The target is a tail fiber assembly protein from Wohlfahrtiimonas.

Target sequence: MKTKHFKDKNNNLFGIIIHKENAETWESEIQEDWTEITIEEARDIANPPLTQEELDAQKEAENQAFLASETRRTNDAITVLDDAIEFELATNEEMVQHKELRKYRLMLSRVPNQETWLLNPVWPICPEFFKPKE

Starting nanobody (VHH), numbered sequentially along the chain: QVQLVETGGGLVQPGGSLRLSCAASGFTFSSATMGWARQVPGKGLEWVSYIYPDGTTYYQDSVKGRFTISRDNAKSTVYLQMNSLKPEDTAVYYCATLNFIRGTDAAQVSWGQGTQVTVSS

Here is the predicted structure of the unmutated complex.
């Protein structure tokens, strides 16, 4: 069973289902102001793709969310290490990690100062020990 | 104005089942032909199934025996029961309606926004 798709001049969408009974006559139902279109064109008229402005807004929102999330994750890790240092429980490795995280936090705080912010930020390199696993 | 809202998509393993629903409003549901189409990644959009007002159904060959379209006129809802799902059934599924112009084989068509179905291990 096939369906033919059409639009009128106002982008109203139409279809004709072709079956055994109308196989010889279905074309007579096409209206004068209709243009035949593909099913994909019909779907796109009904659900237009996002504009560049809309795509850019999505990217900007994602960048703001990532900065907020990464800053919080970094602050939480630093807070635990602050406690370890205060109570004299920090290992030598934790002392090094604490310094690297504080540098990473500082660099994250400067991302909004970039001229390419908000759309195309350059992210600081996350310390290897702090990268998310898998 | 016609509104079609699809629900029921998701992630499922091969051999699994999903039931899609499409809630309709803004037209006389009981006299409309309802259908499902799907957009397979990297491929074209294709019709999957139709159900006519009298309950007559059509299925594309690749889903016959696995998918069942049904309608509930009291709830203005069309369903697609998808069984024995395969990775090739992965697609965005769109609900659509054809409201036939009286005395013709031509219909005004409306489309939903789509729901994602992913079949993967």
């Amino acid at each position: 069973m096939k369906t033919k798709h059409f639009k009128d001049k106002n982008n109203n969408l139409f279809g004709i289902i072709i079956h055994k009974e109308n196989a010889e006559t279905w074309e007579s139902e096409i209206q004068e102001d209709w243009t035949e279109i593909t099913i994909e064109e019909a779907r796109d008229i009904a659900n237009p793709p996002l504009t560049q402005e809309e795509l850019d807004a999505q990217k900007e929102a994602e960048n703001q969310a990532f900065l907020a999330s990464e800053t919080r994750r970094t602050n939480d890790a630093i807070t635990v290490l602050d406690d370890a240092i205060e109570f004299e429980l920090a290992t030598n490795e934790e002392m090094v990690q604490h310094k690297e995280l504080r540098k990473y936090r500082l660099m994250l705080s400067r991302v909004p100062n970039q001229e390419t912010w908000l759309l195309n930020p350059v992210w600081p390199i996350c310390p290897e020990f702090f990268k998310p696993k898998e | 104005q016609v509104q079609l809202v699809e629900t029921g998509g998701g992630l499922v393993q091969p051999g699994g089942s999903l039931r899609l629903s499409c809630a309709a409003s803004g037209f006389t549901f009981s006299s409309a032909t309802m259908g499902w189409a799907r957009q397979v990644p990297g491929k074209g959009l294709e019709w999957v199934s139709y159900i006519y007002p009298d309950g007559t159904t059509y299925y594309q060959d690749s889903v016959k025996g696995r998918f069942t379209i049904s309608r509930d006129n009291a709830k203005s809802t069309v369903y697609l029961q998808m069984n024995s799902l395969k990775p090739e059934d992965t697609a965005v599924y769109y609900c659509a309606t054809l409201n036939f112009i009286r005395g013709t084989d031509a219909a005004q068509v409306s489309w939903g926004q789509g729901t994602q179905v992913t079949v993967s291990s």

All structures here are predicted, and every outcome comes from comparing those computed interfaces, not from measurement.

## Mutant 1: p.Thr104Ser and p.Asp105Thr

Both mutations lie in the binder's CDR3. Thr104 grazes target Glu29, while Asp105 hydrogen-bonds to target Asn22 and sits near the like charge of Glu29. The variant shows essentially unchanged predicted binding.

Ser104 hydrogen-bonds to Glu29, and Thr105 keeps the Asn22 bond. Binder Ala106 gains contact with target Ile16, but binder Phe100 leaves target Ile17, so gains and losses may cancel. The starting design remains the template, meaning the best design so far, on which the next mutant is built.

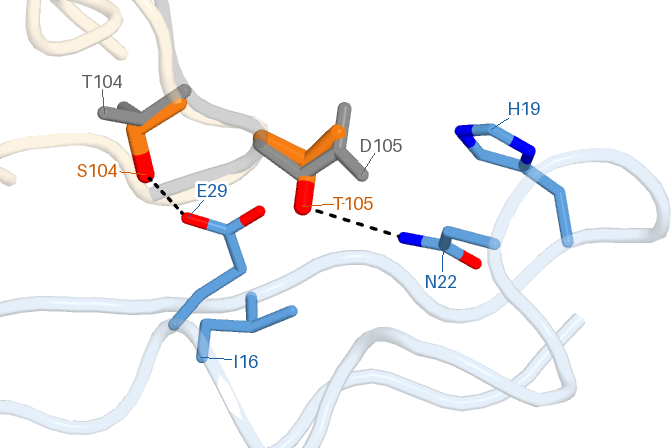
Mutations p.Asp105Thr and p.Thr104Ser, with old side chains in gray, new ones in orange, and target Ile16, His19, Asn22 and Glu29 in blue. Throughout, dashed lines are the polar contacts of just the one model drawn; only those that persist from model to model count as bonds in the text.

## Mutant 2: p.Tyr52Asn and p.Ala107Pro

Tyr52 in CDR2 rests on target Ile17, and Ala107 in CDR3 pairs backbone to backbone with target Gly15. With these mutations in place, the target is predicted to be engaged far worse than by the template.

No reliable binding mode emerges. Proline lacks an amide hydrogen and could disrupt the backbone pairing, though losing the tyrosine ring may also matter.

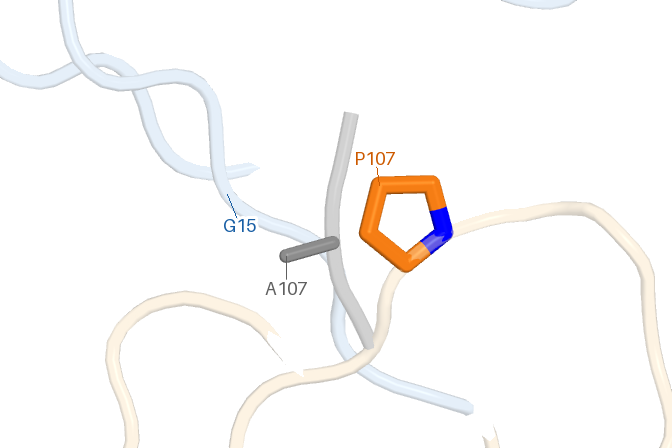
Mutation p.Ala107Pro beside target Gly15.

## Mutant 3: p.Leu98Pro and p.Asp105Leu

In CDR3, Leu98 lies against target Ile17 and Asp105 bonds to target Asn22. If the binder acquires this pair, the complex is expected to be much less stable.

The binder cannot be placed with confidence. Proline may distort the base of the loop, and leucine's side chain cannot hydrogen-bond, so either could be responsible.

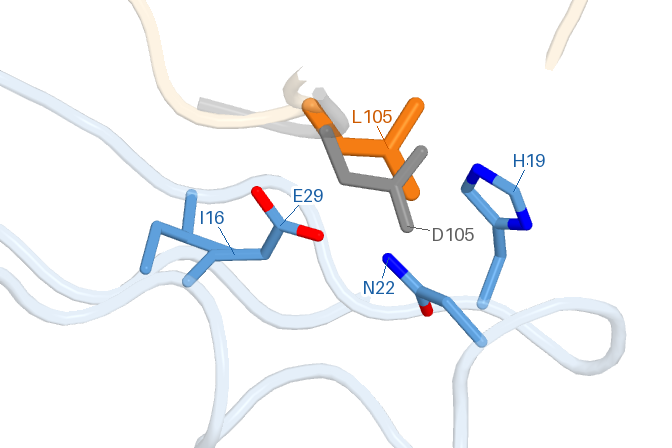
Mutation p.Asp105Leu with target Ile16, His19, Asn22 and Glu29.

## Mutant 4: p.Asp105Glu and p.Gln108Arg

Asp105 sits by target Asn22 and Glu29, and Gln108, further along CDR3, leans on target Phe14. Predicted binding after these mutations is better than the template's, and both are carried forward.

Glu105 keeps the Asn22 bond, packs against Asn22 and Glu29, and adds a backbone hydrogen bond to Glu29. Arg108 stays on Phe14 and bonds to target Asn12. Since position 105 is still acidic, longer reach is a likelier explanation than charge relief, but neither mutation can be credited alone.

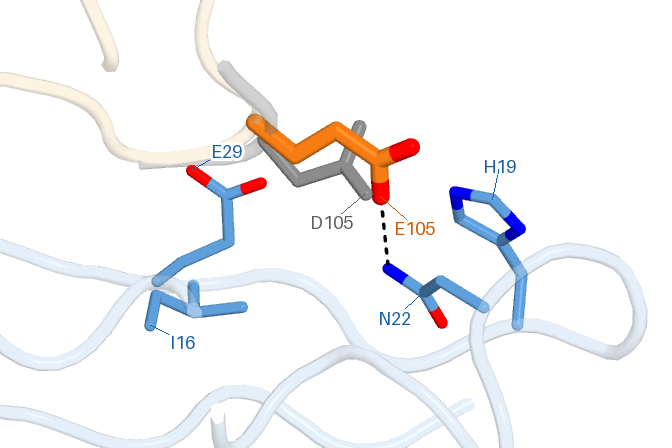
Mutation p.Asp105Glu with target Ile16, His19, Asn22 and Glu29.

## Mutant 5: p.Phe100Ile and p.Thr104Asn

Phe100 in CDR3 contacts target Ile17, and Thr104 only skims target Glu29. The variant's predicted affinity drops sharply.

Ile100 makes no lasting target contact, and binder Trp111 loses target Ala42. Asn104 packs on Glu29 and binder Glu105 bonds to target His19, evidently without compensating. The loop may need an aromatic ring at 100, although Asn104 could share the blame.

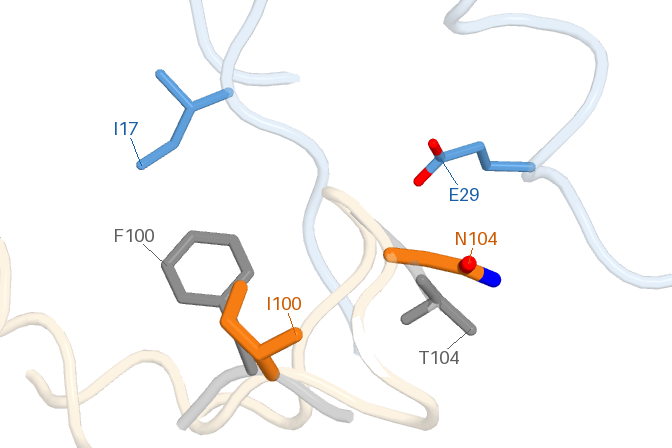
Mutations p.Thr104Asn and p.Phe100Ile with target Ile17 and Glu29.

## Mutant 6: p.Ala107Gln

Ala107 holds target Gly15 through its main chain. The binder bearing glutamine here is predicted to stick far worse than the template.

The Gly15 bond survives, but framework Trp111 comes off target Ala42. This lone mutation suggests that there is little room at 107, and that a longer side chain shifts how the binder sits.

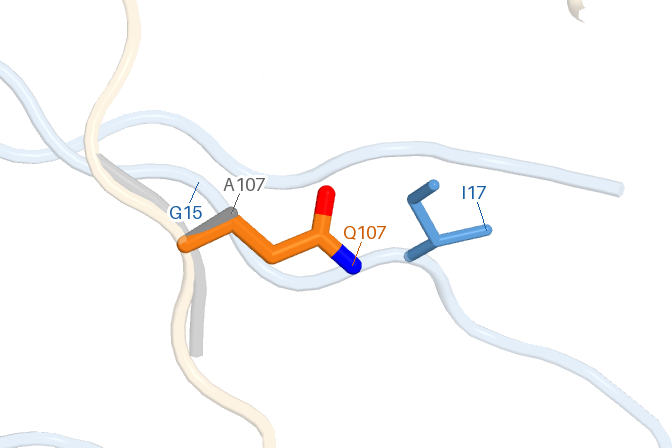
Mutation p.Ala107Gln with target Gly15 and Ile17.

## Mutant 7: p.Leu98Phe and p.Glu105Ser

Leu98 touches target Ile17, while Glu105 engages target Asn22 and Glu29. The variant shows improved predicted binding and becomes the template.

Phe98 spans target Thr3 and Ile17, and Ser105 keeps only the backbone bond to Glu29. Binder Ala106 gains target Ile16 as Phe100 leaves Ile17. The ring plausibly covers this patch more fully, and serine removes a negative charge near Glu29; either or both may help.

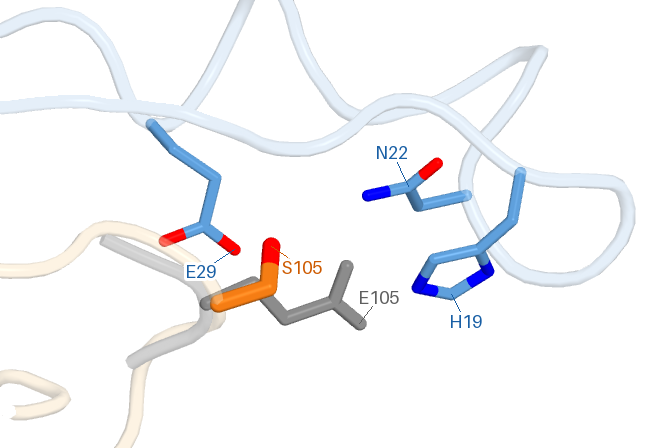
Mutation p.Glu105Ser with target His19, Asn22 and Glu29.

## Mutant 8: p.Asp54Gly and p.Ile101Leu

Asp54 in CDR2 has no consistent partner, and Ile101 in CDR3 rests on target Phe14. With these mutations in place, modelled binding is about as good as the template's, and neither is kept.

Gly54 is likewise unengaged, while Leu101 contacts target Trp34 instead of Phe14. Swapping one aromatic neighbour for another looks like an even trade.

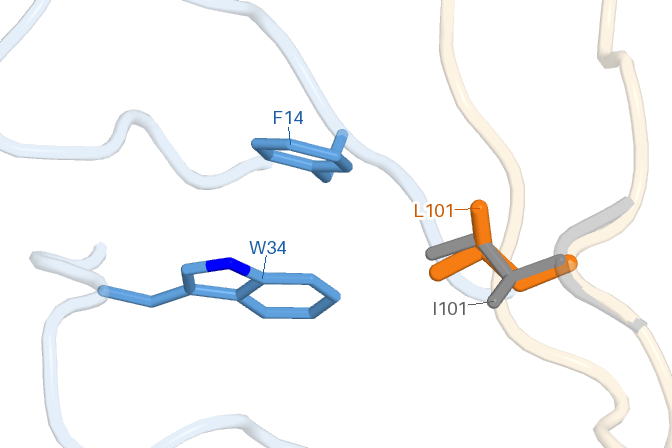
Mutation p.Ile101Leu with target Phe14 and Trp34.

## Mutant 9: p.Ser105Asn and p.Val109Leu

Ser105 has a backbone bond to target Glu29. Val109 in CDR3 pairs with the backbone of target Leu13 and packs against Leu13 and Phe14. If the binder takes on both mutations, the complex is expected to be far less stable.

Those contacts all persist, and Asn105 adds packing on Glu29, but framework Gln39 loses its hydrogen bond to target Arg43. The local contacts do not explain the drop; extra bulk may displace the binder.

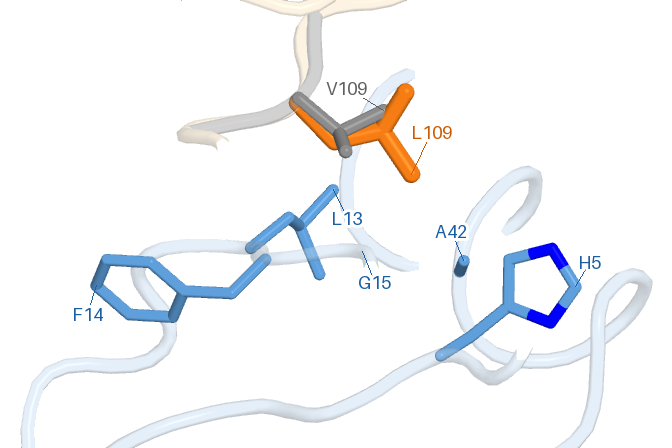
Mutation p.Val109Leu with target His5, Leu13, Phe14, Gly15 and Ala42.

## Mutant 10: p.Ser105Tyr and p.Ala107Asp

Ser105 and Ala107 make backbone hydrogen bonds to target Glu29 and Gly15, respectively. Computed binding after these mutations is much worse than the template's.

The predicted arrangement is too uncertain to read contacts from. A charged group in a cramped site at 107 would fit the glutamine result, but the bulky Tyr105 may contribute.

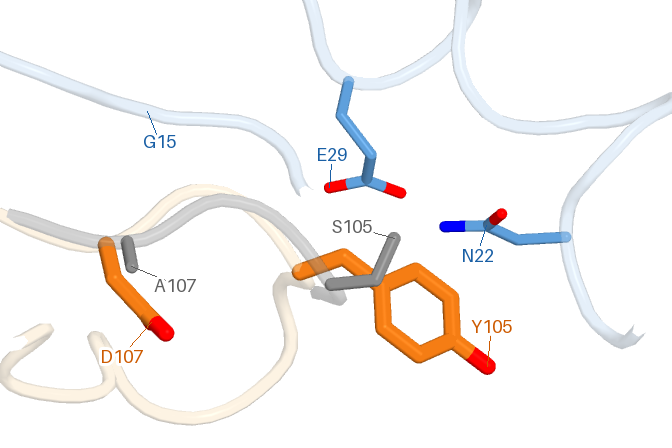
Mutations p.Ser105Tyr and p.Ala107Asp with target Gly15, Asn22 and Glu29.

## Mutant 11: p.Phe98Ile and p.Arg108Leu

Phe98 covers target Thr3 and Ile17, while Arg108 bonds to target Asn12 and lies along Asn12 and Phe14. The variant's predicted affinity falls steeply.

No dependable complex is obtained. Both replacements are hydrophobic, but they give up a flat ring and a long hydrogen-bond donor, which suggests that hydrophobicity alone is not enough.

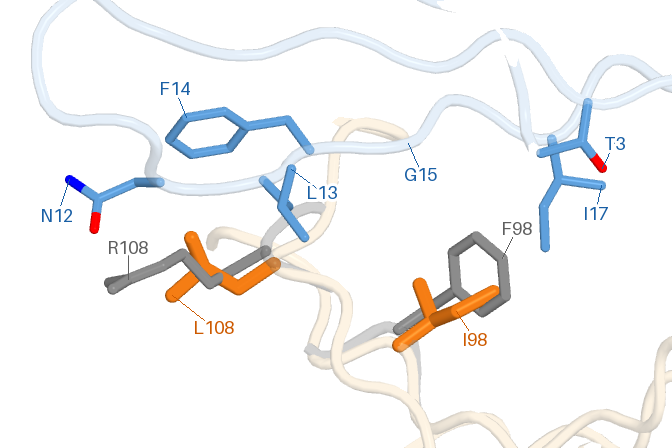
Mutations p.Arg108Leu and p.Phe98Ile with target residues including Thr3, Asn12, Phe14 and Ile17.

## Mutant 12: p.Phe98Leu and p.Ala107Leu

Phe98, on target Thr3 and Ile17, reverts to leucine, and Ala107, paired with target Gly15, grows larger. This binder is predicted to stick far worse than the template.

Leu98 retains only Ile17. Leu107 keeps the Gly15 bond and also reaches Ile17, yet binder Ala106 and Trp111 lose target Ile16 and Ala42, respectively. The Ala42 loss echoes p.Ala107Gln, so crowding at 107 is a likely factor alongside the missing ring.

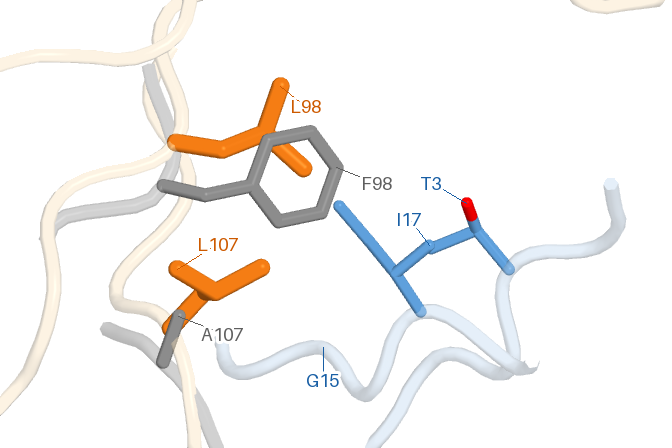
Mutations p.Ala107Leu and p.Phe98Leu with target Thr3, Gly15 and Ile17.

## Mutant 13: p.Phe100Tyr

In the current template, Phe100 has no persistent target contact. The tyrosine variant shows improved predicted binding and is the new template.

Tyr100 does not settle on the target either, but binder Phe98 now also reaches target Gly15, and Thr104 packs against target Glu29. The hydroxyl presumably acts indirectly, perhaps by adjusting the shape of CDR3.

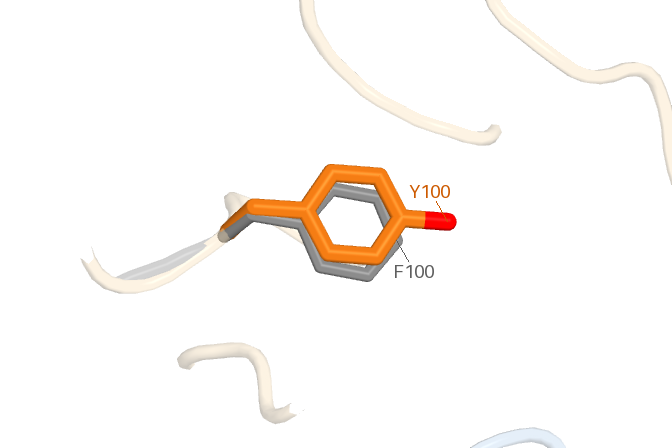
Mutation p.Phe100Tyr, with no target residue near enough to be drawn.

## Mutant 14: p.Asp54Gly and p.Thr104Ser

Asp54 still lacks a regular partner, and Thr104 rests on target Glu29. With both mutations in place, the target is predicted to be engaged about as well as by the template, which stays.

Gly54 gains nothing, and Ser104 only brushes Glu29. The packing from threonine's methyl group seems to be worth little.

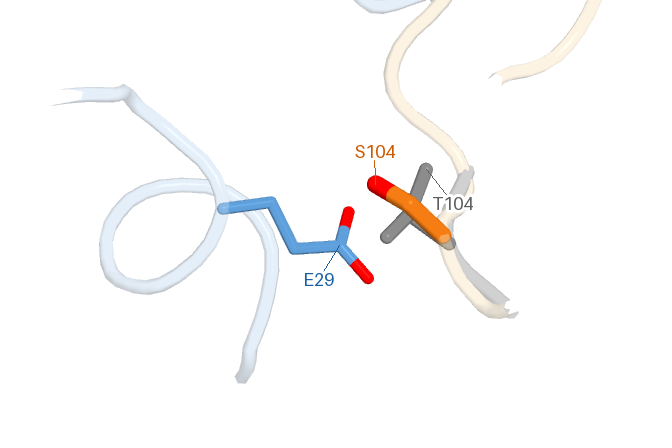
Mutation p.Thr104Ser beside target Glu29.

## Mutant 15: p.Thr56Ser and p.Ser105Thr

Thr56 in CDR2 makes no sustained contact, while Ser105 in this template hydrogen-bonds to target Asn22 and Glu29. If the binder acquires this pair, the complex is expected to be about as stable as before, so neither is adopted.

Ser56 remains unengaged, and Thr105 reproduces serine's contacts, probably because it offers the same hydroxyl at the same reach.

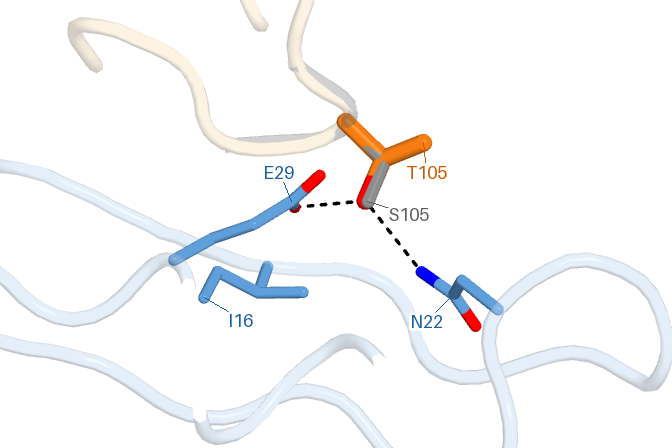
Mutation p.Ser105Thr with target Ile16, Asn22 and Glu29.

## Mutant 16: p.Thr104Ser

Thr104, lying against target Glu29, now changes alone. Predicted binding is on par with that of the template, which is retained.

Ser104 again hardly reaches Glu29, supporting the inference that the methyl group is dispensable.

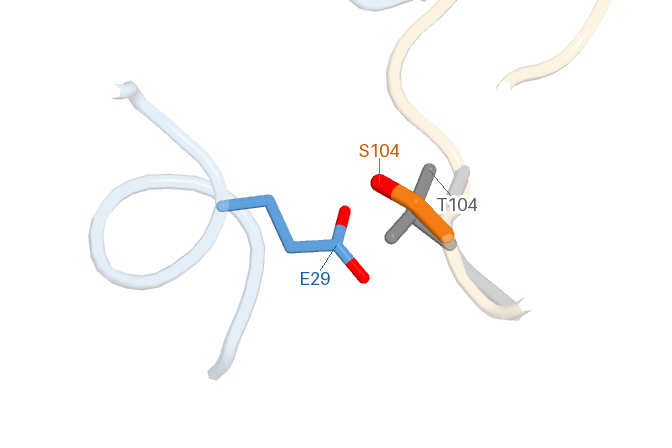
Mutation p.Thr104Ser with target Glu29.

## Mutant 17: p.Thr104Ile and p.Ala106Trp

Thr104 contacts target Glu29, and Ala106 nestles against target Ile16 and Trp34. The variant's computed affinity decreases greatly.

Trp106 touches target Phe14, Ile16, Glu29, Gln31 and Trp34, but its neighbours lose out. Ile104 leaves Glu29, binder Ile101 loses Phe14 and Trp34, and Ser105 gains packing on Glu29 while losing its Asn22 bond. The indole may wedge the loop away despite its own broad contact, though Ile104 cannot be excluded as a cause.

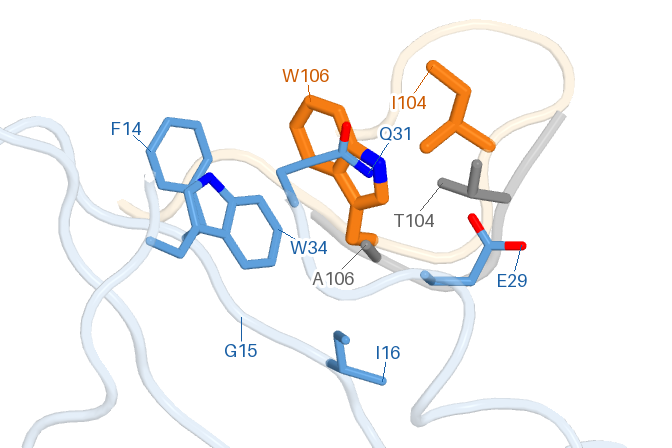
Mutations p.Ala106Trp and p.Thr104Ile with target residues including Phe14, Ile16, Glu29 and Trp34.

## Mutant 18: p.Thr104Ser and p.Ser105Thr

Thr104 leans on target Glu29, and Ser105 bonds to target Asn22 and Glu29. The binder bearing this swap is predicted to stick about as well as the template, which is unchanged.

Ser104 loosens its contact and Thr105 preserves the bonds. The two small hydroxyl residues appear interchangeable here.

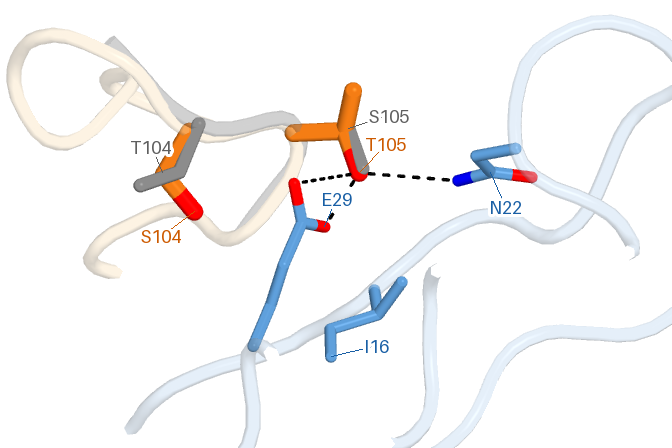
Mutations p.Ser105Thr and p.Thr104Ser with target Ile16, Asn22 and Glu29.

## What this target wants

The best design is mutant 13, carrying p.Leu98Phe, p.Phe100Tyr, p.Asp105Ser and p.Gln108Arg relative to the start. Its predicted binding is far better than the starting nanobody's, and its interface is modelled with confidence.

Final sequence: QVQLVETGGGLVQPGGSLRLSCAASGFTFSSATMGWARQVPGKGLEWVSYIYPDGTTYYQDSVKGRFTISRDNAKSTVYLQMNSLKPEDTAVYYCATFNYIRGTSAARVSWGQGTQVTVSS

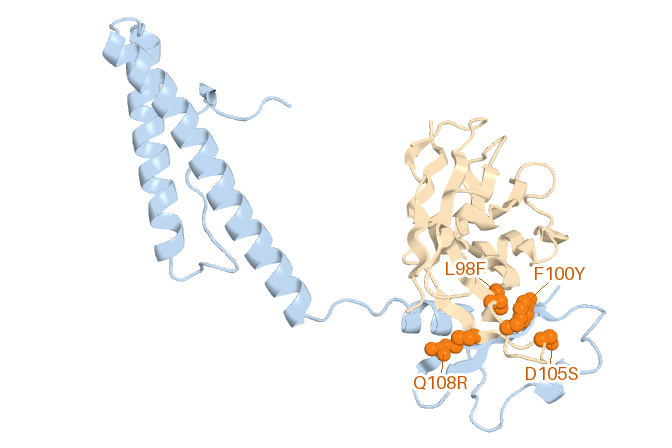
The whole final complex, with the target in pale blue, the binder in pale orange and side chains that differ from the start as orange spheres.

The predictions favor a CDR3 that pairs with the target's strand, with binder Ala107 and Val109 bonding to the backbones of target Gly15 and Leu13. Around this, binder Ile101 and Ala106 cover target Phe14, Ile16 and Trp34. Framework Gln39, Leu45, Trp47, Tyr94 and Trp111 hold the target helix from Ile39 to Ala46, and CDR2 Tyr50 and Tyr58 meet the target's N-terminal end. These framework and CDR2 positions are never varied, so their preferences are untested.

On the binder, the favored side chains are aromatic at 98, tyrosine at 100, serine or threonine at 104 and 105, and arginine at 108, where it reaches target Asn12 and Phe14. The evidence for 98, 105 and 108 comes from paired mutations. Positions 54 and 56 appear indifferent to the changes tried.

The clearest thing to avoid is enlarging Ala107. With less certainty, because each comes with a second mutation, the predictions also disfavor proline at 98 or 107, isoleucine at 98 or 100, tryptophan at 106, and leucine at 108 or 109. Extra contacts from a larger side chain seem to help only when the rest of the interface stays seated.